The target is a bacteriocin immunity protein from Lactiplantibacillus.

Target sequence: MMKQQQKLARLTTVNQLLEQLNTSVPIEKVEIRKLISQAYATINQPDSVTKRYQQIPDAINELIGQLQVMAVAKKYHFSSEQDQLIANLTTSTNKMFAHGWYGLIAMSGIGK

Starting nanobody, numbered sequentially along the chain: EVQLVESGGGLVQAGGSLRLSCVASGINSSTNNMAWYRQPPGNERDWVATIFGDSTVYADSVKGRFTVSRDNAKNTLYLQMNSLEPEDTATYYCWDPRTEIWGQGTLVTVSS

The predicted pose of the binder on its target:
Amino acid sequence: MMKQQQKLARLTTVNQLLEQLNTSVPIEKVEIRKLISQAYATINQPDSVTKRYQQIPDAINELIGQLQVMAVAKKYHFSSEQDQLIANLTTSTNKMFAHGWYGLIAMSGIGK
Amino acid sequence: EVQLVESGGGLVQAGGSLRLSCVASGINSSTNNMAWYRQPPGNERDWVATIFGDSTVYADSVKGRFTVSRDNAKNTLYLQMNSLEPEDTATYYCWDPRTEIWGQGTLVTVSS
């Protein structure tokens, strides 16, 4: 069982990645920014560190799934920087996206 | 030590407006990534809104009626509440997930 300090460190890392991704998206892209902000709100509810940590996989998987829908629908083209931030979020939450989900790479390469 | 102080609550008629304030003080305090919660009488705390950098996200029940803003110079988070309904009656709290600090709350009573 992870120590509280390790869970806090993981929460901090995920929150920093969400902040970086949100800042990289133009302010007028409200739909994407709303999705990012919702993920932030989900993992930063006023709960114990353990309960907030446990929300990370579901919150990030929901975010990544919604971003994939937008990319496939050509509603937004993610930059290389944004693709890397999304990849880092996926890696930091669970392995399901890190190994079997190369759709993030395919999304960034749509048209080739 | 970070402290949060809410104010601006009171009694208001349905359809009315109030602006709540949450002043953050202490070393390393900020209003960049904070949330508003409310606790109706006899119920659990409910999420109202989150400010995340320059993005905001709202609960469906308050969307279009409530607006979050901040004044970084005053280290103050605001909740502008318009078109108030009796169901908005609650004690309102601000929450800082980085320090896990609650304010004392400010009571809003909306009469029909």

Every structure and binding outcome here is a prediction from modeled target–binder complexes, not a measurement.

Q: With the starting nanobody as the reference, what do Asp54→Glu and Ser55→Asp in CDR2, plus Pro97→Phe and Glu100→Leu in CDR3, do?

A: They are predicted to impair binding. Asp55 forms a salt bridge with target Arg33, and Glu54 still rests on target Ile27. In CDR3, however, both the backbone hydrogen bond and the salt bridge to target Arg52 disappear. Those losses may outweigh the new charge pair, though the four mutations can't be separated.

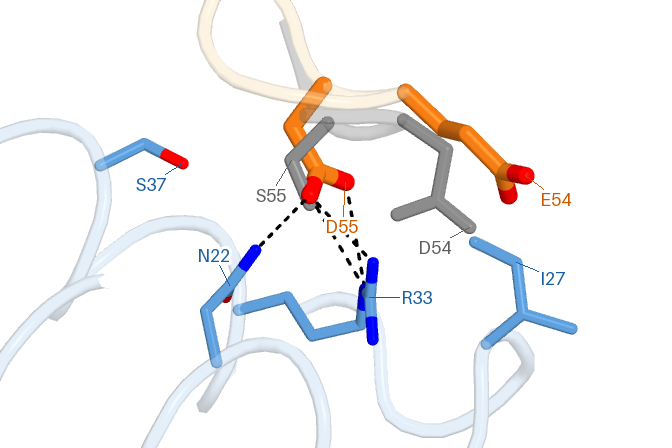
Ser55→Asp and Asp54→Glu near target Asn22, Ile27 and Arg33, with old side chains gray, new ones orange and target residues blue. These views use one predicted model apiece and draw its polar contacts as dashes; the text counts only contacts that most of the models share.

Q: What about Thr50→Leu, Phe52→Leu, Ser55→Phe and Pro97→His?

A: The predicted loss is large, and the model finds no convincing placement for the binder. In the reference, Phe52 spreads across target Leu18, Glu19, Asn22, Ser37 and Tyr40, while Ser55 hydrogen-bonds to target Asn22 and Arg33. Leucine offers less surface, and a phenylalanine side chain cannot make serine's bonds.

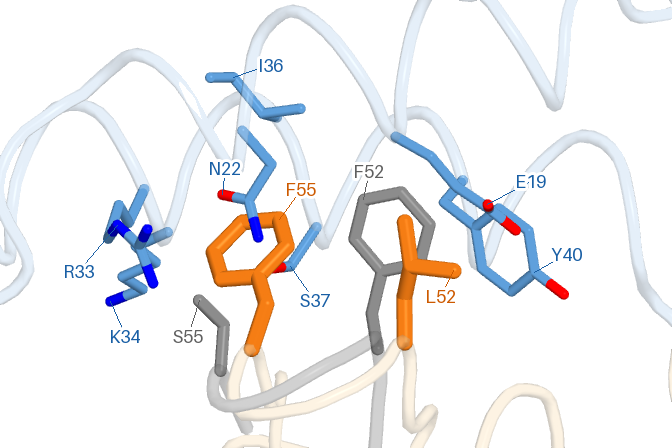
Phe52→Leu and Ser55→Phe laid onto the reference pose, near target Asn22, Arg33, Ser37 and Tyr40.

Q: How does the binder fare with Asn33→Val in CDR1, alongside Phe52→Ala, Ser55→Leu and Pro97→Asp?

A: It is much less likely to bind, by the model, and its position is uncertain. Alanine removes the ring from a broad contact. Valine and leucine also remove the polar groups with which Asn33 bonded to target Glu19, and Ser55 to target Asn22 and Arg33.

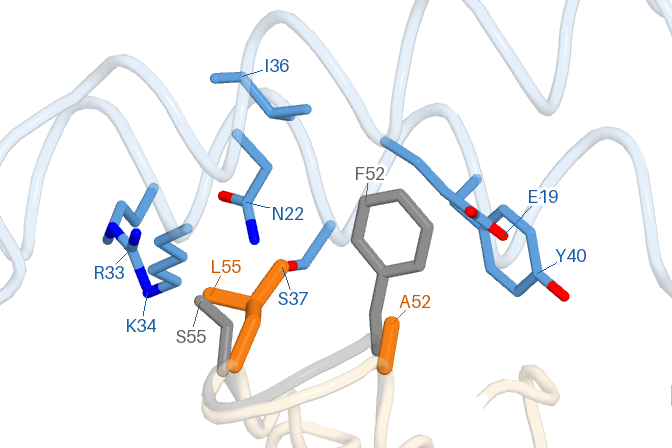
Phe52→Ala and Ser55→Leu on the reference pose, beside target Glu19, Asn22, Arg33 and Tyr40.

Q: What happens with Val57→Phe and Pro97→Thr?

A: The pair is predicted to be very harmful, leaving no reliable docking. Val57 in CDR2 lies against target Ser37, where a ring may be too bulky. Pro97 contacts target Tyr40 and Asn44, and since proline restricts the backbone, replacing it could loosen CDR3.

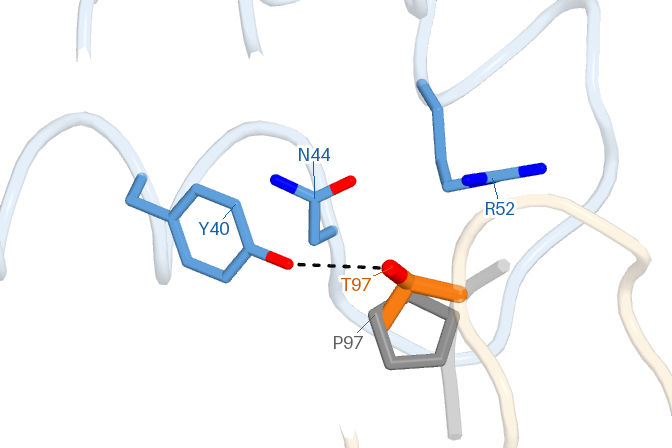
Pro97→Thr with target Tyr40, Asn44 and Arg52.

Q: What comes of Thr31→Leu and Met34→Thr in CDR1, Phe52→Met in CDR2 and Arg98→Glu in CDR3?

A: This is a predicted gain, and the variant becomes the reference with all four mutations. Met52 keeps every neighbor the phenylalanine had and adds target Ile36, perhaps because its flexible chain follows the helical surface. Binder Asn33 also gains a hydrogen bond to target Tyr40. The other three positions make no lasting contact before or after, but could contribute indirectly.

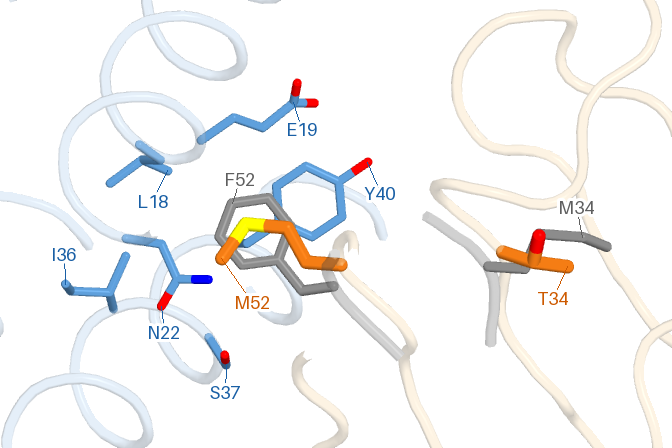
Phe52→Met and Met34→Thr, with target Leu18, Asn22, Ile36 and Tyr40.

Q: How does Met52→Phe do when paired with Ser55→Asn?

A: The model rates this variant less likely to bind. Phe52 touches the same residues as methionine, now including target Ile36, so reaching that residue is not special to methionine. Asn55 hydrogen-bonds to target Asn22, Ser37 and the backbone of Arg33, while binder Asn33 loses its bond to target Tyr40. The contacts give no clear reason for the result.

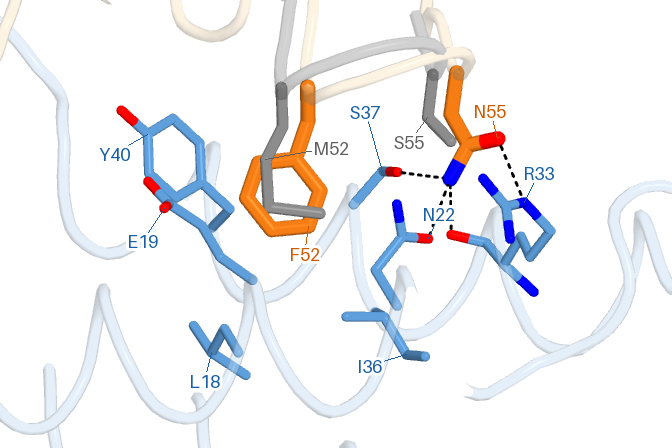
Met52→Phe and Ser55→Asn near target Asn22, Arg33, Ile36 and Ser37.

Q: What about the polar set Thr50→Asn, Met52→Thr, Ser55→Glu and Pro97→Gln?

A: It is predicted to impair binding severely, with no dependable bound structure. Thr50 in CDR2 sat against target Tyr40 and Ala41, a surface that may suit its methyl group better than an amide. Threonine at 52 is probably too short to cover methionine's patch, and Pro97 is gone too.

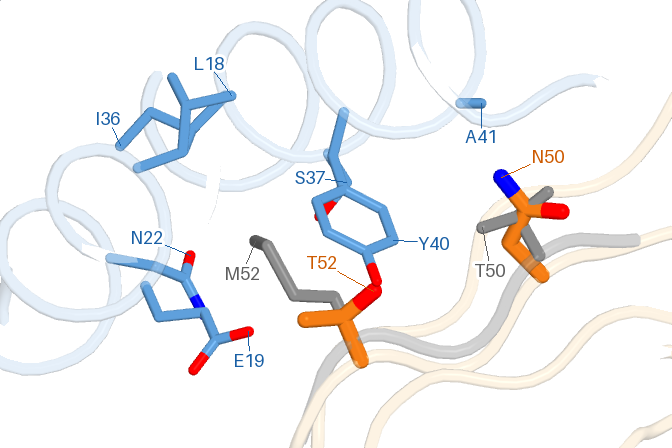
Met52→Thr and Thr50→Asn placed on the reference pose, by target Leu18, Ile36, Tyr40 and Ala41.

Q: What do Ser29→Lys in CDR1 and Met52→His do?

A: Together they are predicted to be helpful, and both pass into the new reference. His52 gives up target Glu19 and Ile36 but still covers Leu18, Asn22, Ser37 and Tyr40. It adds a hydrogen bond to Ser37 and, through its backbone, another to Asn22. A small polar ring plausibly suits this partly polar patch, although Lys29, which has no steady contact, may contribute. Elsewhere, binder Val57 now touches target Lys34, and binder Lys63 is no longer close to that like charge. The gain comes despite binder Asp54 losing a salt bridge to target Arg33, and binder Asn33 its bond to Tyr40.

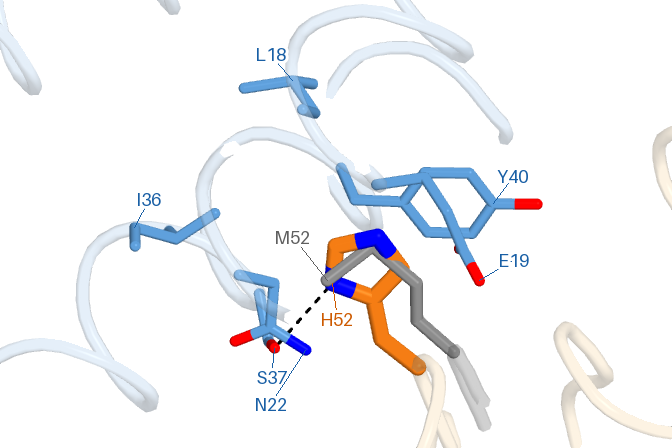
Met52→His among target Leu18, Asn22, Ser37 and Tyr40.

Q: How do Thr50→Ser, His52→Tyr, Val57→Ile and Pro97→Ala fare?

A: A large loss is predicted, and the model cannot settle on a complex. The mutations look modest, but all four alter contact residues. Serine drops a methyl beside target Tyr40 and Ala41, tyrosine and isoleucine add bulk near target Ser37, and alanine frees the CDR3 backbone.

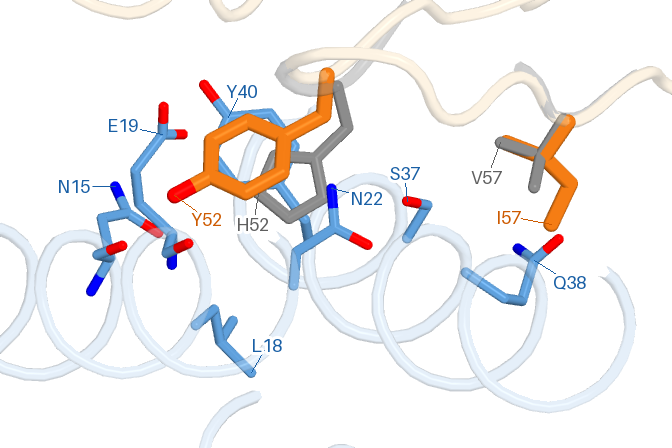
His52→Tyr and Val57→Ile overlaid on the reference pose, near target Asn22, Ser37, Gln38 and Tyr40.

Q: What if His52→Met is combined with Tyr58→Leu in CDR2?

A: The combination is predicted to be harmful. Met52 recovers target Glu19 and Ile36 but loses both of histidine's hydrogen bonds. Position 58 stays out of steady contact. Binder Trp47 and Val57 also lose touch with target Ala41 and Lys34, respectively, and binder Lys63 is again near target Lys34.

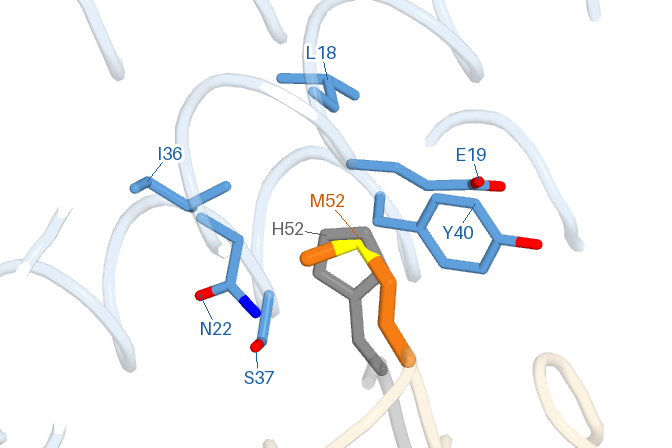
His52→Met with target Leu18, Glu19, Asn22, Ile36 and Ser37.

Q: And His52→Met with Thr56→Phe, also in CDR2?

A: Again there is a predicted loss. Thr56 only grazed target Lys34, and Phe56 finds no lasting partner. The same two hydrogen bonds vanish, and the same shifts occur at binder Trp47, Val57 and Lys63. Seeing this with two different companion mutations suggests that histidine suits the site better than methionine.

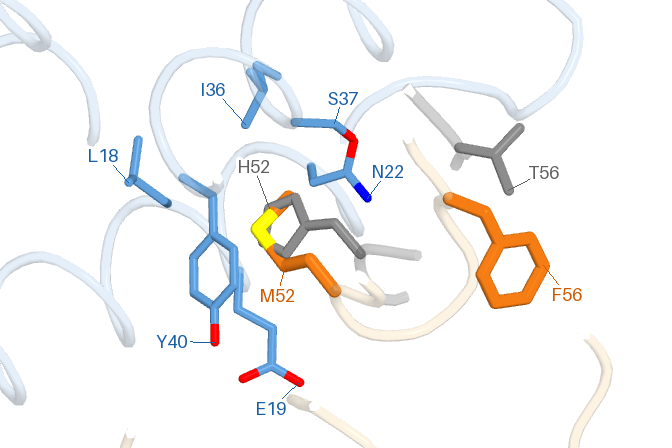
His52→Met and Thr56→Phe, with target Asn22, Ile36, Ser37 and Tyr40.

Q: What is the effect of Asn33→Ser and His52→Asn?

A: Binding becomes far less likely, by the model, and no trustworthy arrangement emerges. Both replacements can hydrogen-bond, but both are smaller. Serine may fall short of target Glu19 and Tyr40, and asparagine lacks the ring that lay against target Leu18 and Tyr40. Polarity alone appears insufficient.

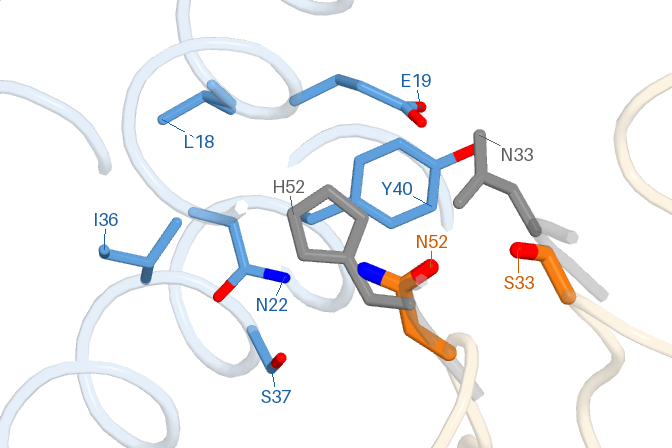
His52→Asn and Asn33→Ser near target Leu18, Glu19, Ser37 and Tyr40.

Q: What about the hydrophobic set Asn33→Phe, His52→Val, Thr56→Trp and Val57→Phe?

A: It is predicted to be very harmful, with the binder's placement unresolved. The side chains that bonded to target Glu19 and Ser37 lose that ability. Three large rings arrive as well, and may crowd the target around Lys34, Ser37 and Tyr40.

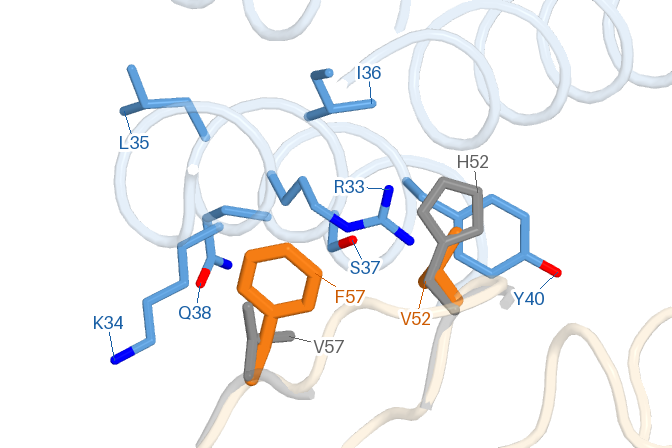
His52→Val and Val57→Phe set on the reference pose, beside target Lys34, Ser37, Gln38 and Tyr40.

Q: What do Thr99→Ser and Glu100→Asp in CDR3 do?

A: They are predicted to improve binding, and the reference takes on both. Position 99 has no steady contact either way, and the shorter Asp100 gives up glutamate's salt bridge with target Arg52. The contacts don't explain the gain, but they do suggest that this salt bridge is dispensable.

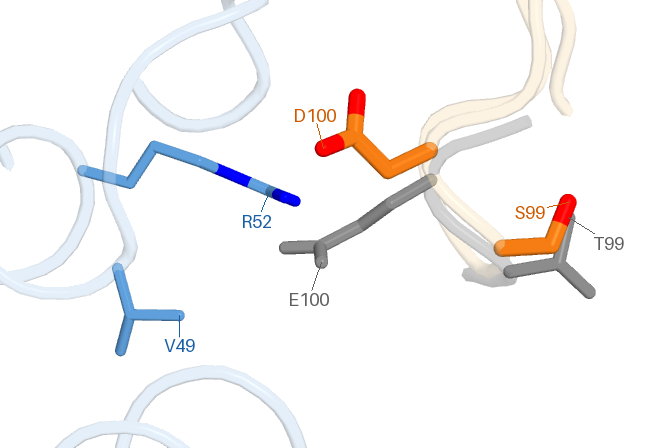
Glu100→Asp and Thr99→Ser near target Val49 and Arg52.

Q: How does the binder respond to His52→Arg and Val57→Ile?

A: The predicted loss is steep, and no credible complex forms in the model. Arginine puts a long, charged chain where a compact ring lay on target Leu18 and Tyr40. Val57 now nestles against target Lys34, Ser37 and Gln38, where even one extra carbon may be awkward. Either mutation could be responsible.

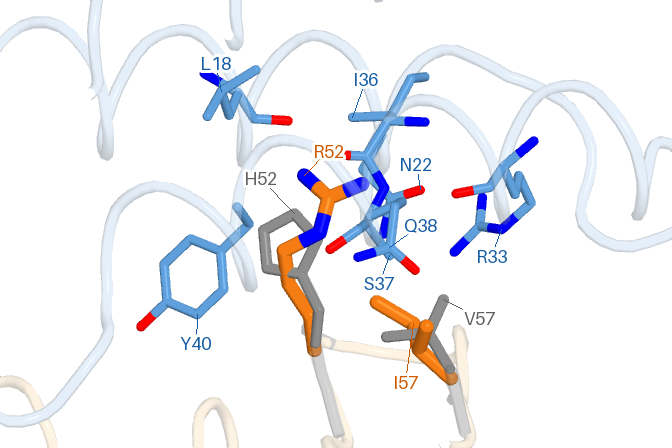
His52→Arg and Val57→Ile laid onto the reference pose, near target Leu18, Ser37, Gln38 and Tyr40.

Q: What happens with Thr56→Val and Pro97→Phe?

A: They are predicted to impair binding greatly, leaving the docking uncertain. Thr56 has no steady contact in this reference, whereas Pro97 touches target Asn44 and makes a backbone hydrogen bond to target Arg52. That makes Pro97 the likelier cause, although the first variant kept a bound pose with Phe97 and suffered a smaller predicted loss.

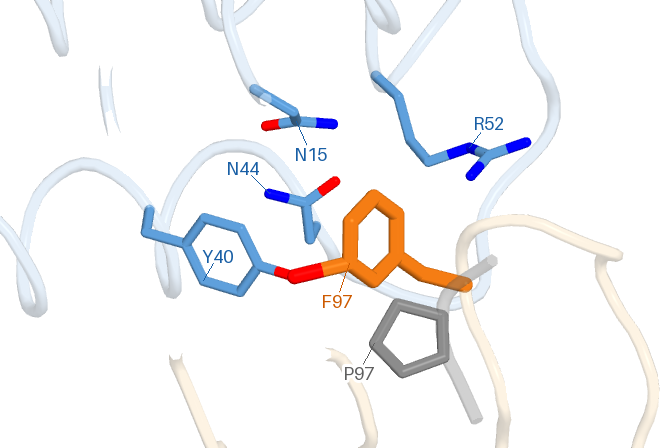
Pro97→Phe with target Asn15, Tyr40, Asn44 and Arg52.

Q: What about His52→Phe with Ser55→Asn?

A: This variant is less likely to bind, by the model. Phe52 adds target Glu19 and Ile36 but loses histidine's hydrogen bonds, and binder Val57 slips off target Lys34. Asn55 bonds to target Asn22, Ser37 and the Arg33 backbone, where serine bonded only to Arg33. As before with this pair, extra bonds at 55 bring no predicted gain overall.

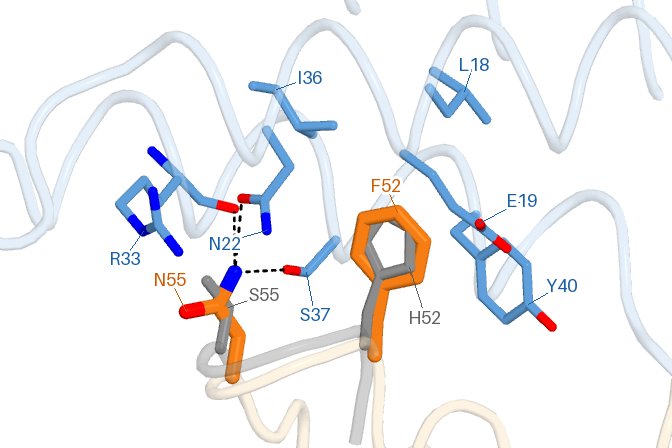
His52→Phe and Ser55→Asn among target Asn22, Arg33, Ser37 and Tyr40.

Q: What do Asn33→Asp and Val57→Pro do?

A: The pair is predicted to be highly harmful, and the model cannot place the binder reliably. Asn33 rests on target Tyr40 and earlier bonded to target Glu19, which could repel an aspartate. Proline at 57 removes a backbone NH and may distort the stretch facing target Lys34, Ser37 and Gln38.

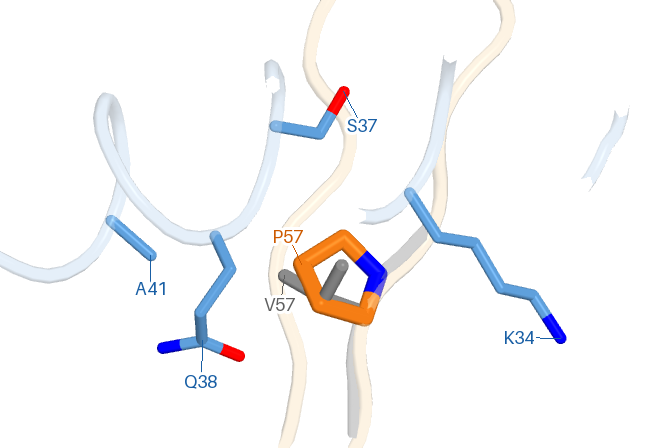
Val57→Pro on the reference pose, beside target Lys34, Ser37, Gln38 and Ala41.

The best design overall carries Ser29→Lys, Thr31→Leu, Met34→Thr, Phe52→His, Arg98→Glu, Thr99→Ser and Glu100→Asp. By the model, it is far more likely to bind than the starting nanobody, with moderate confidence in its interface.

Final sequence: EVQLVESGGGLVQAGGSLRLSCVASGINKSLNNTAWYRQPPGNERDWVATIHGDSTVYADSVKGRFTVSRDNAKNTLYLQMNSLEPEDTATYYCWDPESDIWGQGTLVTVSS

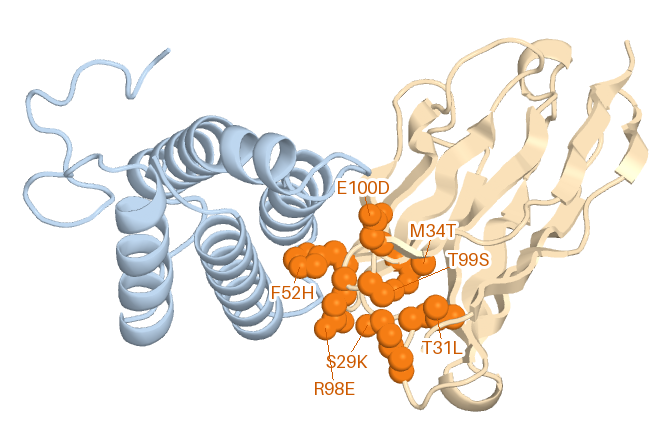
The whole final complex, with the target pale blue, the binder pale orange and side chains that differ from the start as orange spheres.

The predictions favor a binder centered on the target's helical patch of Leu18, Asn22, Ser37 and Tyr40. Binder position 52 covers it, and histidine, which both packs and hydrogen-bonds, looks best suited. Methionine and phenylalanine also hold a pose. Every other residue tried there came in a variant with a large predicted loss.

Around it, the predictions favor compact side chains: Asn33 on target Tyr40, Thr50 on Tyr40 and Ala41, Ser55 bonding to Arg33, and Val57 against Lys34, Ser37 and Gln38. In CDR3 they favor Pro97, which touches target Asn44 and bonds to Arg52 through its backbone. Every variant that changed one of these five was predicted to be harmful, though none changed one alone. The binder's aromatic Tyr37, Trp95 and Trp102 gather on target Pro46, and Trp47 meets Ala41, but these were never varied.

The modeled results argue against adding bulk at 55 or 57, shrinking 52 and replacing Pro97. They also argue against judging a design by salt bridges alone: one variant added a bridge and was a predicted loss, while two gave one up and were predicted gains.